Researcher: How does a nanobody grip a largely helical surface where greasy and aromatic side chains lie among charged ones? Covering the former means coming close to the latter, and burying a charge without a partner is costly. The target is an Smr domain-containing protein.

Target sequence: MDEQRDPSQAGRKIDLHGLRPEQALRRLFGALQTARVRGWTEVVVITGRGWGNDTGVAVLRGVVEAWLREEQARLVGVKSFSRQSHGGALDVCLRGRGEAERT

Starting nanobody: QVQLVEYGGGSVQAGGYLRLSCVASGSTDSIISEGWYRQAPGKERELVASIRFGVYPIYADSVKGRFTISRDNAKNTVYLQMNSLKPEDTAVYYCAALLLIGRLKTYWGQGTQVTVSS

Computed backbone of the complex, before any changes:
């Protein structure tokens, strides 16, 4: 019996590094909608580590994490997320399109 | 700071339609998304539809195919076209805007009543 897993791994990264926070959230939402349509249950969101600048890239991860807690993220399919150990990316779990997640 | 004002609520027979609008004023450049929420008596407020800059909208399952959210950027106005209304759509509908000003913060309108009778 096969374990629950995605049929492809090549397109499961959502790269937001270097984007302004508003652009990053727009890309994130569109990419998550696509992931839901494709039935993916895991994606990696890359925010970059940021450095030194309080008005720029350094806040991107915080803004992305705050948005992932919003009701909009739950509606698009986000179940949970956690930081990867390096701090430059998030592992995001999604509700599947109609597979074991519903059961 | 933003102010949100909803228009278009009212009473309608089941199967009917209404169009809600939400006009935003103030520091609207900081808005990163808008949405419509609703709250029926005795229930928690729920997200109905949300829209962002240049991306496809999202909808609660209970309204997909019946409701359409759209935005007029020039007027800072968000619309909710509500078709095929059902009695269970009866609620106070609130416009909400998510702003990024140091942190994410949600601003709310005062709400508009929608009543759908059998």
């Amino acid at each position: 019996m096969d374990e629950q897993r995605d049929p492809s791994q090549a397109g499961r990264k959502i790269d937001l590094h270097g984007l302004r926070p508003e652009q990053a959230l727009r890309r994130l939402f569109g990419a998550l909608q696509t992931a839901r349509v494709r039935g993916w249950t895991e994606v990696v969101v890359i925010t970059g580590r940021g450095w030194g600048n309080d008005t720029g890239v350094a806040v991107l991860r915080g803004v992305v994490e705050a948005w992932l807690r919003e009701e909009q993220a739950r509606l698009v399919g986000v179940k949970s997320f956690s930081r990867q150990s390096h701090g430059g990316a998030l592992d995001v779990c999604l509700r599947g399109r109609g597979e074991a997640e519903r059961t | 700071q933003v102010q949100l004002v909803e228009y278009g609520g009212g009473s309608v027979q089941a199967g009917g339609y209404l169009r809600l609008s939400c006009v935003a004023s103030g520091s609207t450049d900081s808005i990163i998304s808008e949405g419509w929420y609703r709250q029926a008596p005795g229930k928690e407020r729920e997200l109905v539809a949300s829209i962002r800059f240049g991306v496809y909208p999202i909808y609660a399952d209970s309204v997909k195919g019946r409701f359409t959210i759209s935005r007029d950027n020039a007027k800072n106005t968000v619309y909710l076209q509500m078709n095929s209304l059902k009695p269970e759509d009866t609620a106070v509908y609130y416009c909400a805007a998510l702003l990024l000003i140091g942190r994410l913060k949600t601003y709310w309108g005062q709400g508009t009543q929608v009543t759908v009778s059998s």

Modeller: All the structures and binding outcomes here are computed, and none is measured. Numbering runs sequentially along each chain, with no antibody scheme.

In the starting design, the binder's CDR1 sets I32 against target E22 and hydrogen-bonds to target Q72 through S33. Its CDR2 covers target R26, F29, Q72 and L75, while framework L47 meets target E71, Q72 and L75. In CDR3, L100 rests on target P21 and V63, and L104 on target A66 and W67. Each trial is compared with the reference, the best design so far.

Researcher: What do S33→H and L98→D do together?

Modeller: Predicted affinity falls sharply. S33 hydrogen-bonds to target Q72, and L98 in CDR3 grazes target W67, E70 and Q72. The variant cannot be placed reliably. Histidine may crowd Q72, or aspartate may repel E70, but this trial cannot separate the two.

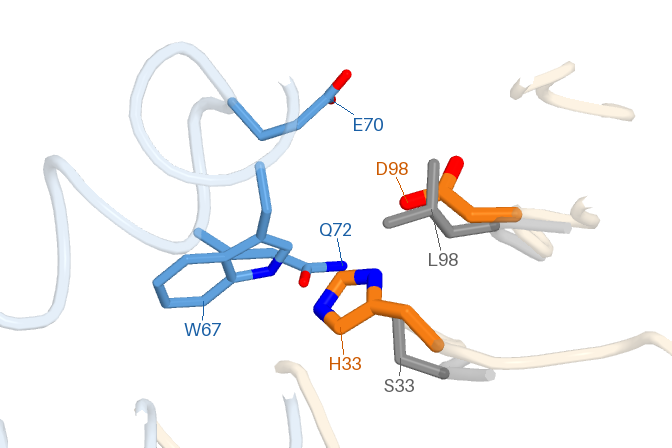
S33→H and L98→D overlaid on the reference pose near target W67, E70 and Q72, with old side chains gray, new ones orange and target residues blue. The close-ups each come from a single predicted structure, whose polar contacts are dashed; a bond that most other predictions lack is treated as absent in the text.

Researcher: And G54→L, in CDR2?

Modeller: It is a poorer predicted binder. G54 has no lasting contact with the target and the variant's placement is uncertain, so contacts don't explain this. The loop may need a backbone shape that glycine adopts more easily.

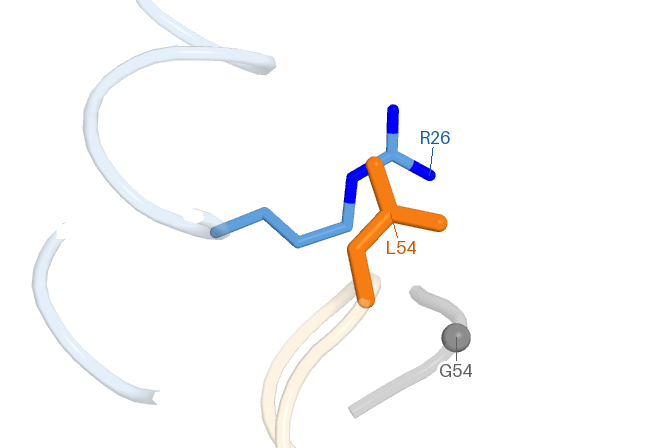
G54→L overlaid on the reference pose near target R26.

Researcher: How does L100→F fare?

Modeller: It underperforms in silico. The leucine sits against target P21 and V63, and no dependable arrangement emerges with phenylalanine. Both are hydrophobic, so the larger, flat ring may simply fit less well.

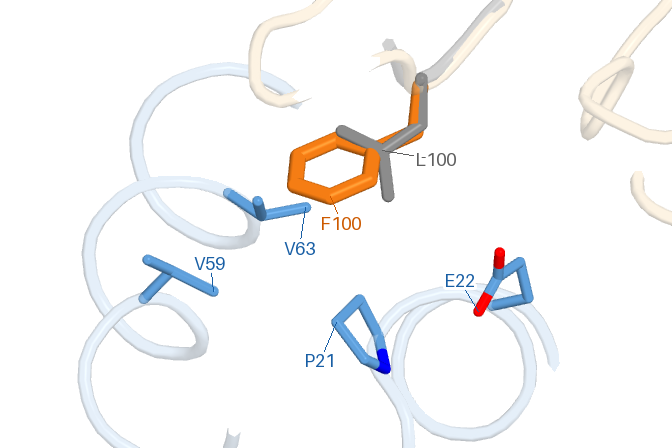
L100→F overlaid on the reference pose near target P21, E22, V59 and V63.

Researcher: What about P57→L, in CDR2?

Modeller: Predicted affinity is about unchanged, and the reference stays. Neither residue keeps contact with the target, but the binder shifts. Its Y37 gains a hydrogen bond to target E71 and its R52 meets target Q72, while its L47 leaves both and its S50 loses the hydrogen bond to Q72. These gains and losses may cancel.

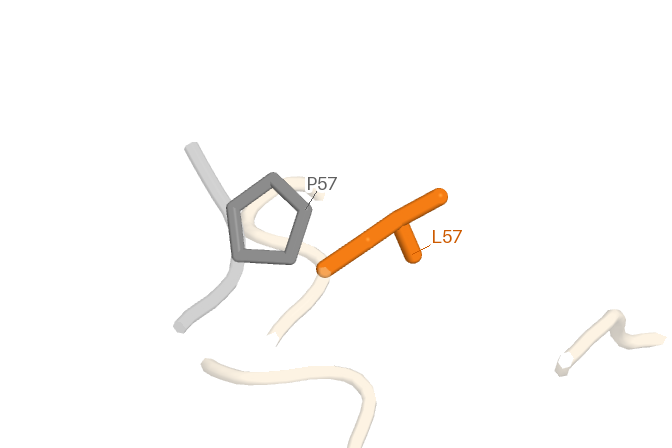
P57→L, with no target residue close enough to draw.

Researcher: What comes of L98→V with L100→I?

Modeller: Predicted affinity falls. L98 skims target W67, E70 and Q72, and L100 lies on target P21 and V63; where their replacements sit is unclear. Both new side chains branch nearer the backbone, which may alter the fit of CDR3, though either could be responsible.

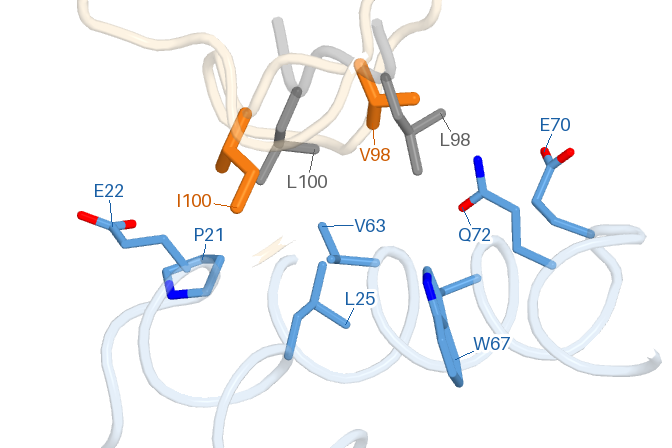
L98→V and L100→I near target P21, V63, W67 and E70.

Researcher: And Y56→N with P57→T?

Modeller: That pair gives a poorer predicted binder. In CDR2, Y56 only brushes target F29 and Q33, and P57 has no stable partner. The new contacts are uncertain. Small, polar asparagine may suit F29 less than a ring does, but threonine could also contribute.

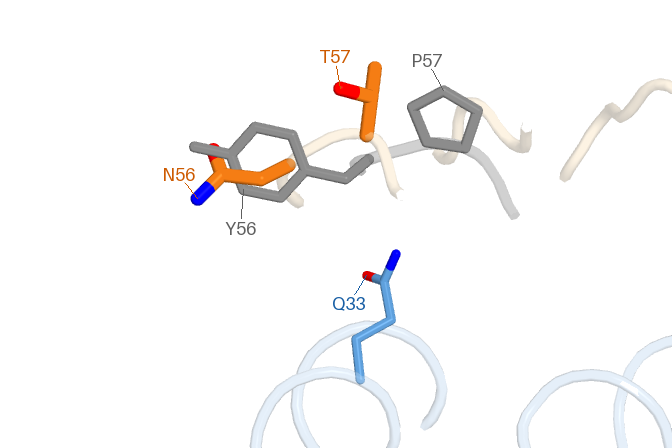
Y56→N and P57→T near target Q33.

Researcher: What happens with L100→Q?

Modeller: Predicted affinity drops steeply. The leucine covers target P21 and V63, whereas the variant has no trustworthy position. Those nonpolar side chains offer an amide no hydrogen bonds, so glutamine probably gives up water for little return.

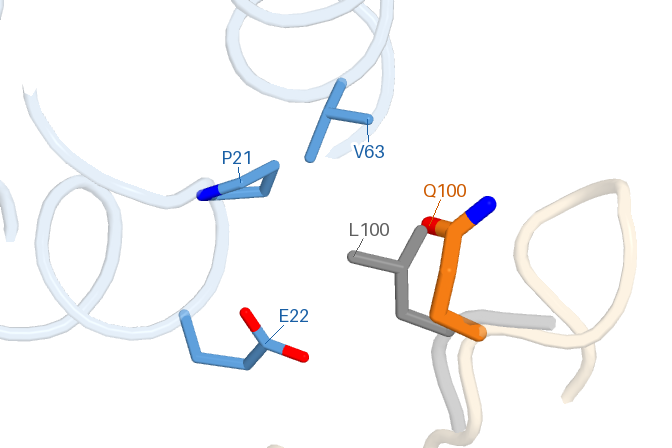
L100→Q overlaid on the reference pose near target P21, E22 and V63.

Researcher: How about F53→E, in CDR2?

Modeller: It underperforms the reference in silico. F53 lies against target R26. Glutamate could in principle pair with that arginine, but no reliable structure supports this. Losing the ring's broad surface may cost more than a charge can repay.

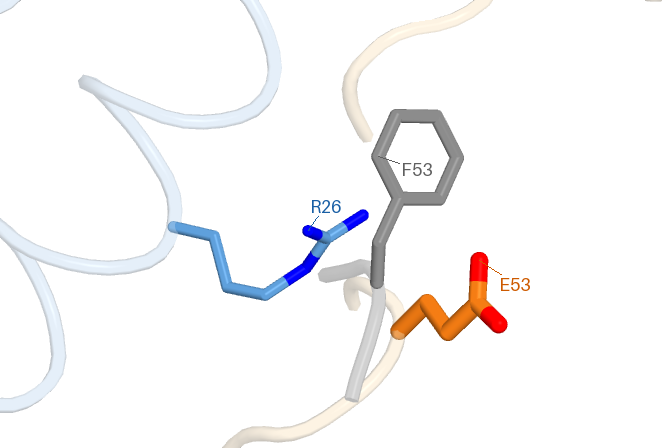
F53→E beside target R26.

Researcher: What do Y56→F and P57→T give?

Modeller: A far better predicted binder, which becomes the reference. Where tyrosine only grazes the target, F56 settles onto target F29 and G30, and T57 lightly touches target Q33. Elsewhere, binder F53 replaces I32 against target E22, and binder R52 meets target Q72. Binder S50 loses its packing against Q72, binder I58 leaves F29, and binder K64 nears the like-charged target R36.

The earlier pair also has T57, so phenylalanine clearly beats asparagine in the predictions. Shedding tyrosine's hydroxyl may let the ring lie closer to a nonpolar patch, though threonine's share of the gain is unknown.

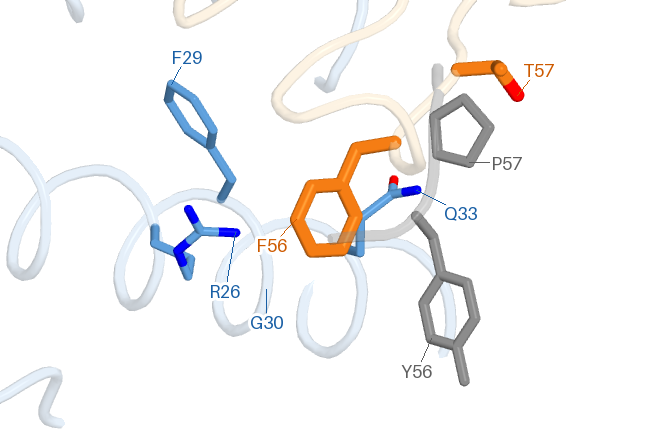
Y56→F and P57→T near target R26, F29, G30 and Q33.

Researcher: From that reference, what do S33→N and L100→R do?

Modeller: Predicted affinity falls a long way. S33 still bonds to target Q72, and L100 touches target P21, E22 and V63. The variant's geometry is unresolved. Asparagine may disturb the hydrogen bond, or arginine may bury its charge on a mostly nonpolar patch despite the nearby E22.

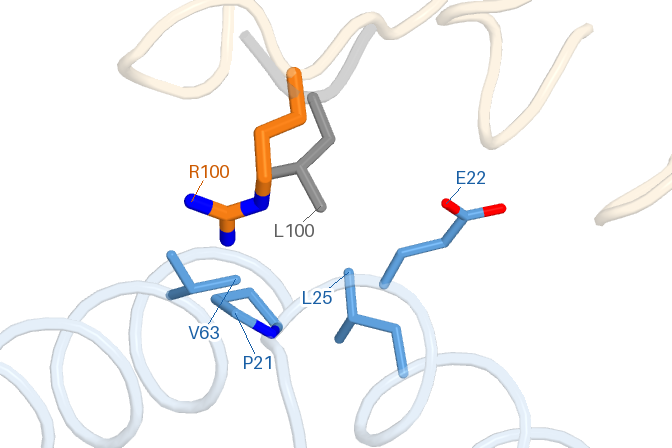
L100→R overlaid on the reference pose near target P21, E22, L25 and V63.

Researcher: And I58→A, in CDR2?

Modeller: It is a much poorer predicted binder than this reference. I58 nestles against target L75 and V76, and the alanine variant finds no clear placement. Lost hydrophobic contact may matter in this particular design, but that is tentative.

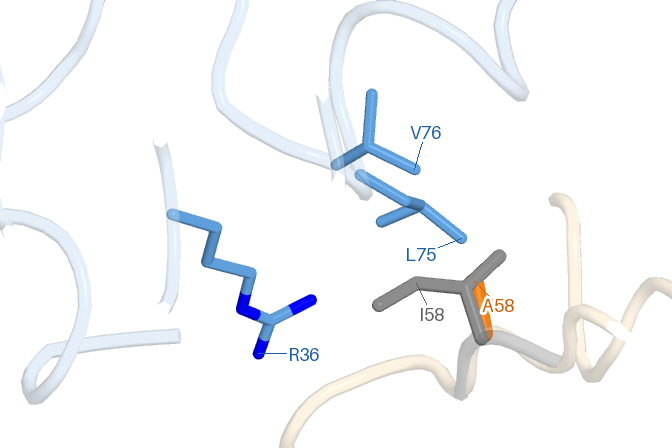
I58→A overlaid on the reference pose near target R36, L75 and V76.

Researcher: What does L98→D do alone?

Modeller: It underperforms badly in silico. L98 now rests against target E70. Aspartate's contacts cannot be assigned, but it would plausibly put acid beside acid. This change needs no help from S33→H to do harm, and the histidine's own effect remains unknown.

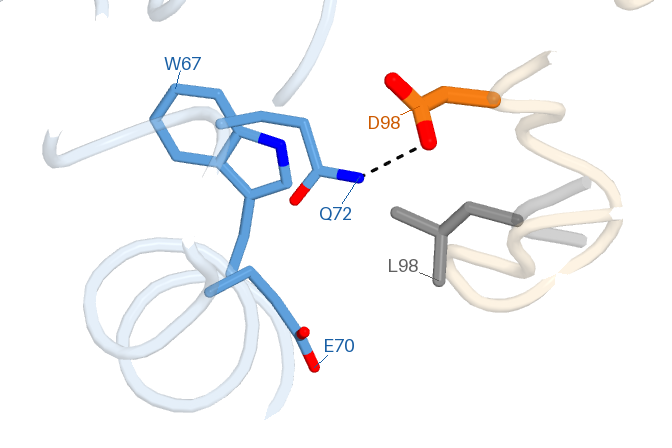
L98→D near target W67, E70 and Q72.

Researcher: How does T106→R, in CDR3, fare?

Modeller: Predicted affinity rises, and the change joins the reference. Threonine hardly reaches target E70, whereas the longer, positively charged arginine forms a salt bridge with it. That pairing is the likely source of the gain.

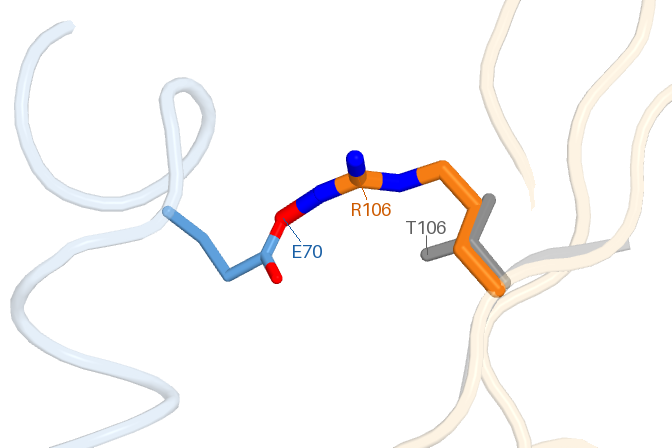
T106→R beside target E70.

Researcher: What about F53→M with I58→F?

Modeller: The result is a far poorer predicted binder. In the reference, F53 spreads over target E22, L25, R26 and F29, and I58 meets target R36, L75 and V76. With no dependable model of the variant, either the missing ring at 53 or the added bulk at 58 could be the cause.

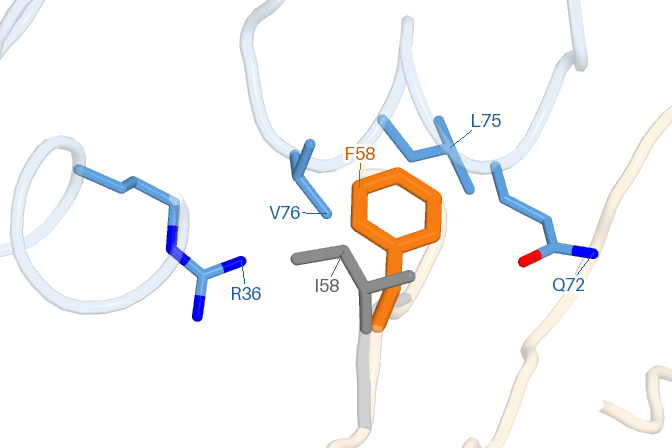
I58→F overlaid on the reference pose near target R36, Q72, L75 and V76.

Researcher: And Y59→H with L104→F?

Modeller: Predicted affinity falls heavily. Y59 in CDR2 just skims target L75, while L104 fits against target V63, A66 and W67. The new side chains cannot be located with confidence. Crowding at 104 is plausible, but the histidine cannot be ruled out.

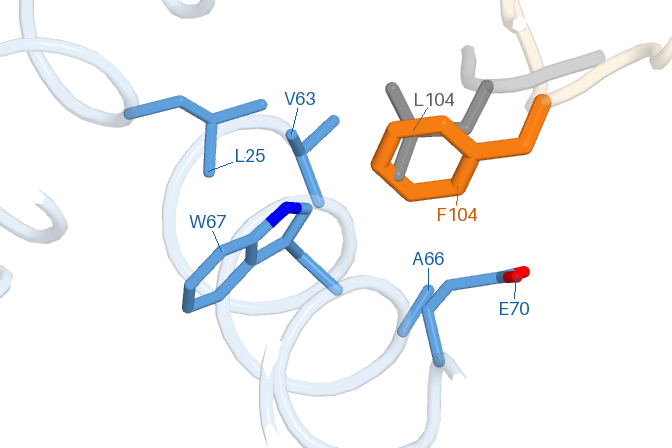
L104→F near target L25, V63, A66, W67 and E70.

Researcher: What comes of F53→Y?

Modeller: It underperforms by a wide margin in silico. The phenylalanine lies along target E22, L25, R26 and F29, and the tyrosine's position is uncertain. Only a hydroxyl is added, so this spot may lack room or a hydrogen-bond partner for it.

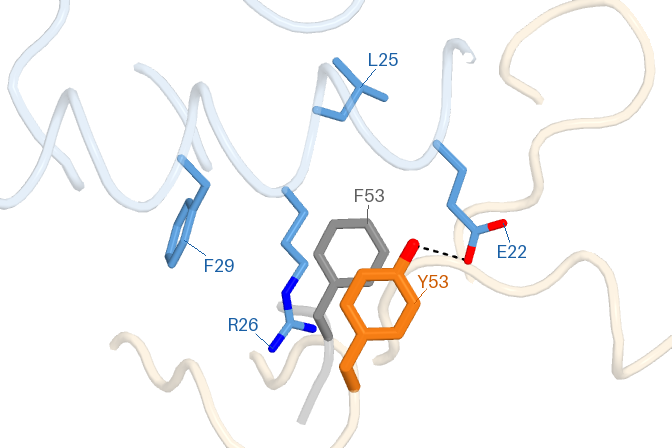
F53→Y near target E22, L25, R26 and F29.

Researcher: How does G54→L do on the current reference?

Modeller: It is a much poorer predicted binder. Again the glycine has no steady partner and the variant no reliable placement. A loss on both backgrounds suggests a role in shaping the loop.

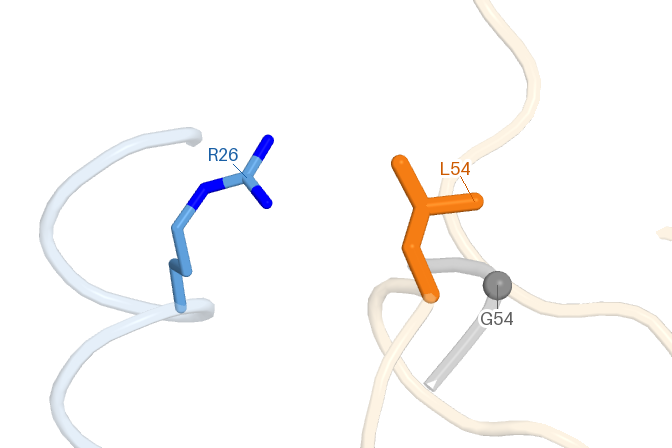
G54→L overlaid on the reference pose beside target R26.

Researcher: And S33→P?

Modeller: Predicted affinity falls sharply. Serine hydrogen-bonds to target Q72, and no convincing complex emerges with proline. Proline removes the hydroxyl and constrains the backbone, and either could unsettle CDR1.

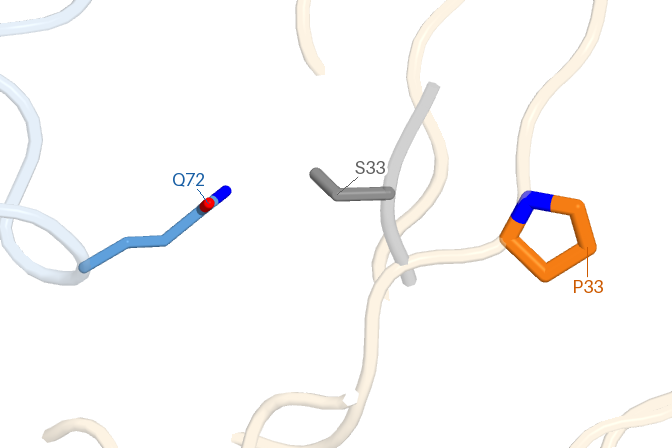
S33→P overlaid on the reference pose beside target Q72.

Researcher: What does I58→A do on the current reference?

Modeller: It outperforms the reference in silico and is kept. I58 touches target R36, L75 and V76, while alanine retains only L75. Binder R52 also moves from target Q72 to W67, so the smaller residue may let CDR2 settle differently. Yet the same change is strongly unfavorable in the predictions before T106→R, the only sequence difference between the two backgrounds. The contacts don't explain that reversal.

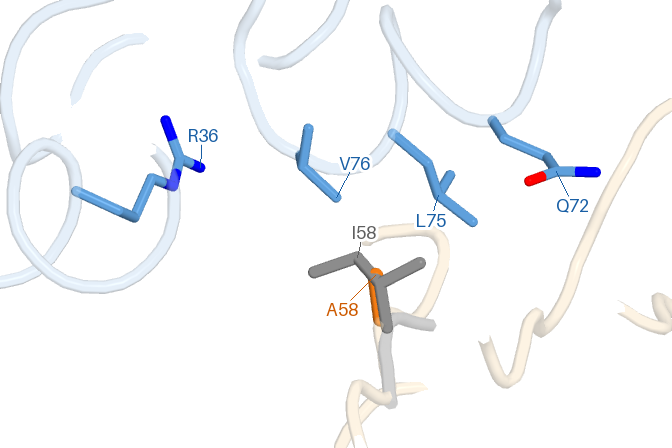
I58→A near target R36, Q72, L75 and V76.

Researcher: Which design is best overall?

Modeller: The one carrying Y56→F, P57→T, I58→A and T106→R. It is a far better predicted binder than the start, and its interface is modelled with confidence.

Final sequence: QVQLVEYGGGSVQAGGYLRLSCVASGSTDSIISEGWYRQAPGKERELVASIRFGVFTAYADSVKGRFTISRDNAKNTVYLQMNSLKPEDTAVYYCAALLLIGRLKRYWGQGTQVTVSS

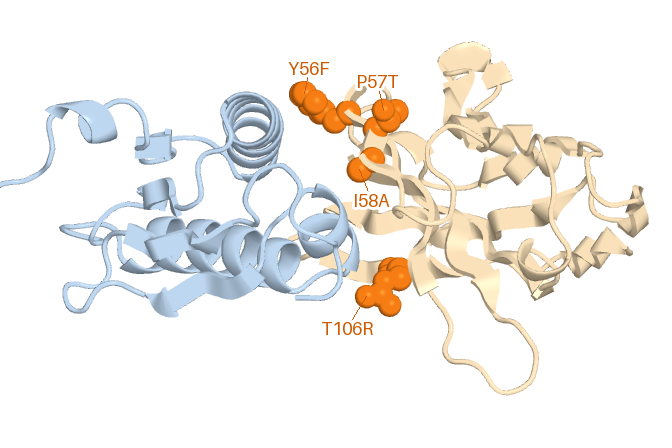
The final complex, with the target pale blue, the binder pale orange and side chains that differ from the start as orange spheres.

Researcher: So what does this target want from a binder?

Modeller: The predictions favor plain aromatic rings around target F29, with binder F53 along target E22, L25, R26 and F29, and binder F56, accompanied by T57, over target F29 and G30. In CDR3 they favor leucines: L100 on target P21 and V63, L98 beside target E70 and, on less direct evidence, L104 on target A66 and W67. Polar groups do well with a partner, as in binder S33 with target Q72 and binder R106 with target E70. Binder L47 and R52 also line the interface, though no trial tests them.

The predictions disfavor an acid at binder position 98, glutamine or a ring at 100, a hydroxyl or acid at 53, leucine in place of G54 and proline at 33. Alanine at 58 is favored only in the design that has R106, so a change has to be judged within the sequence that carries it.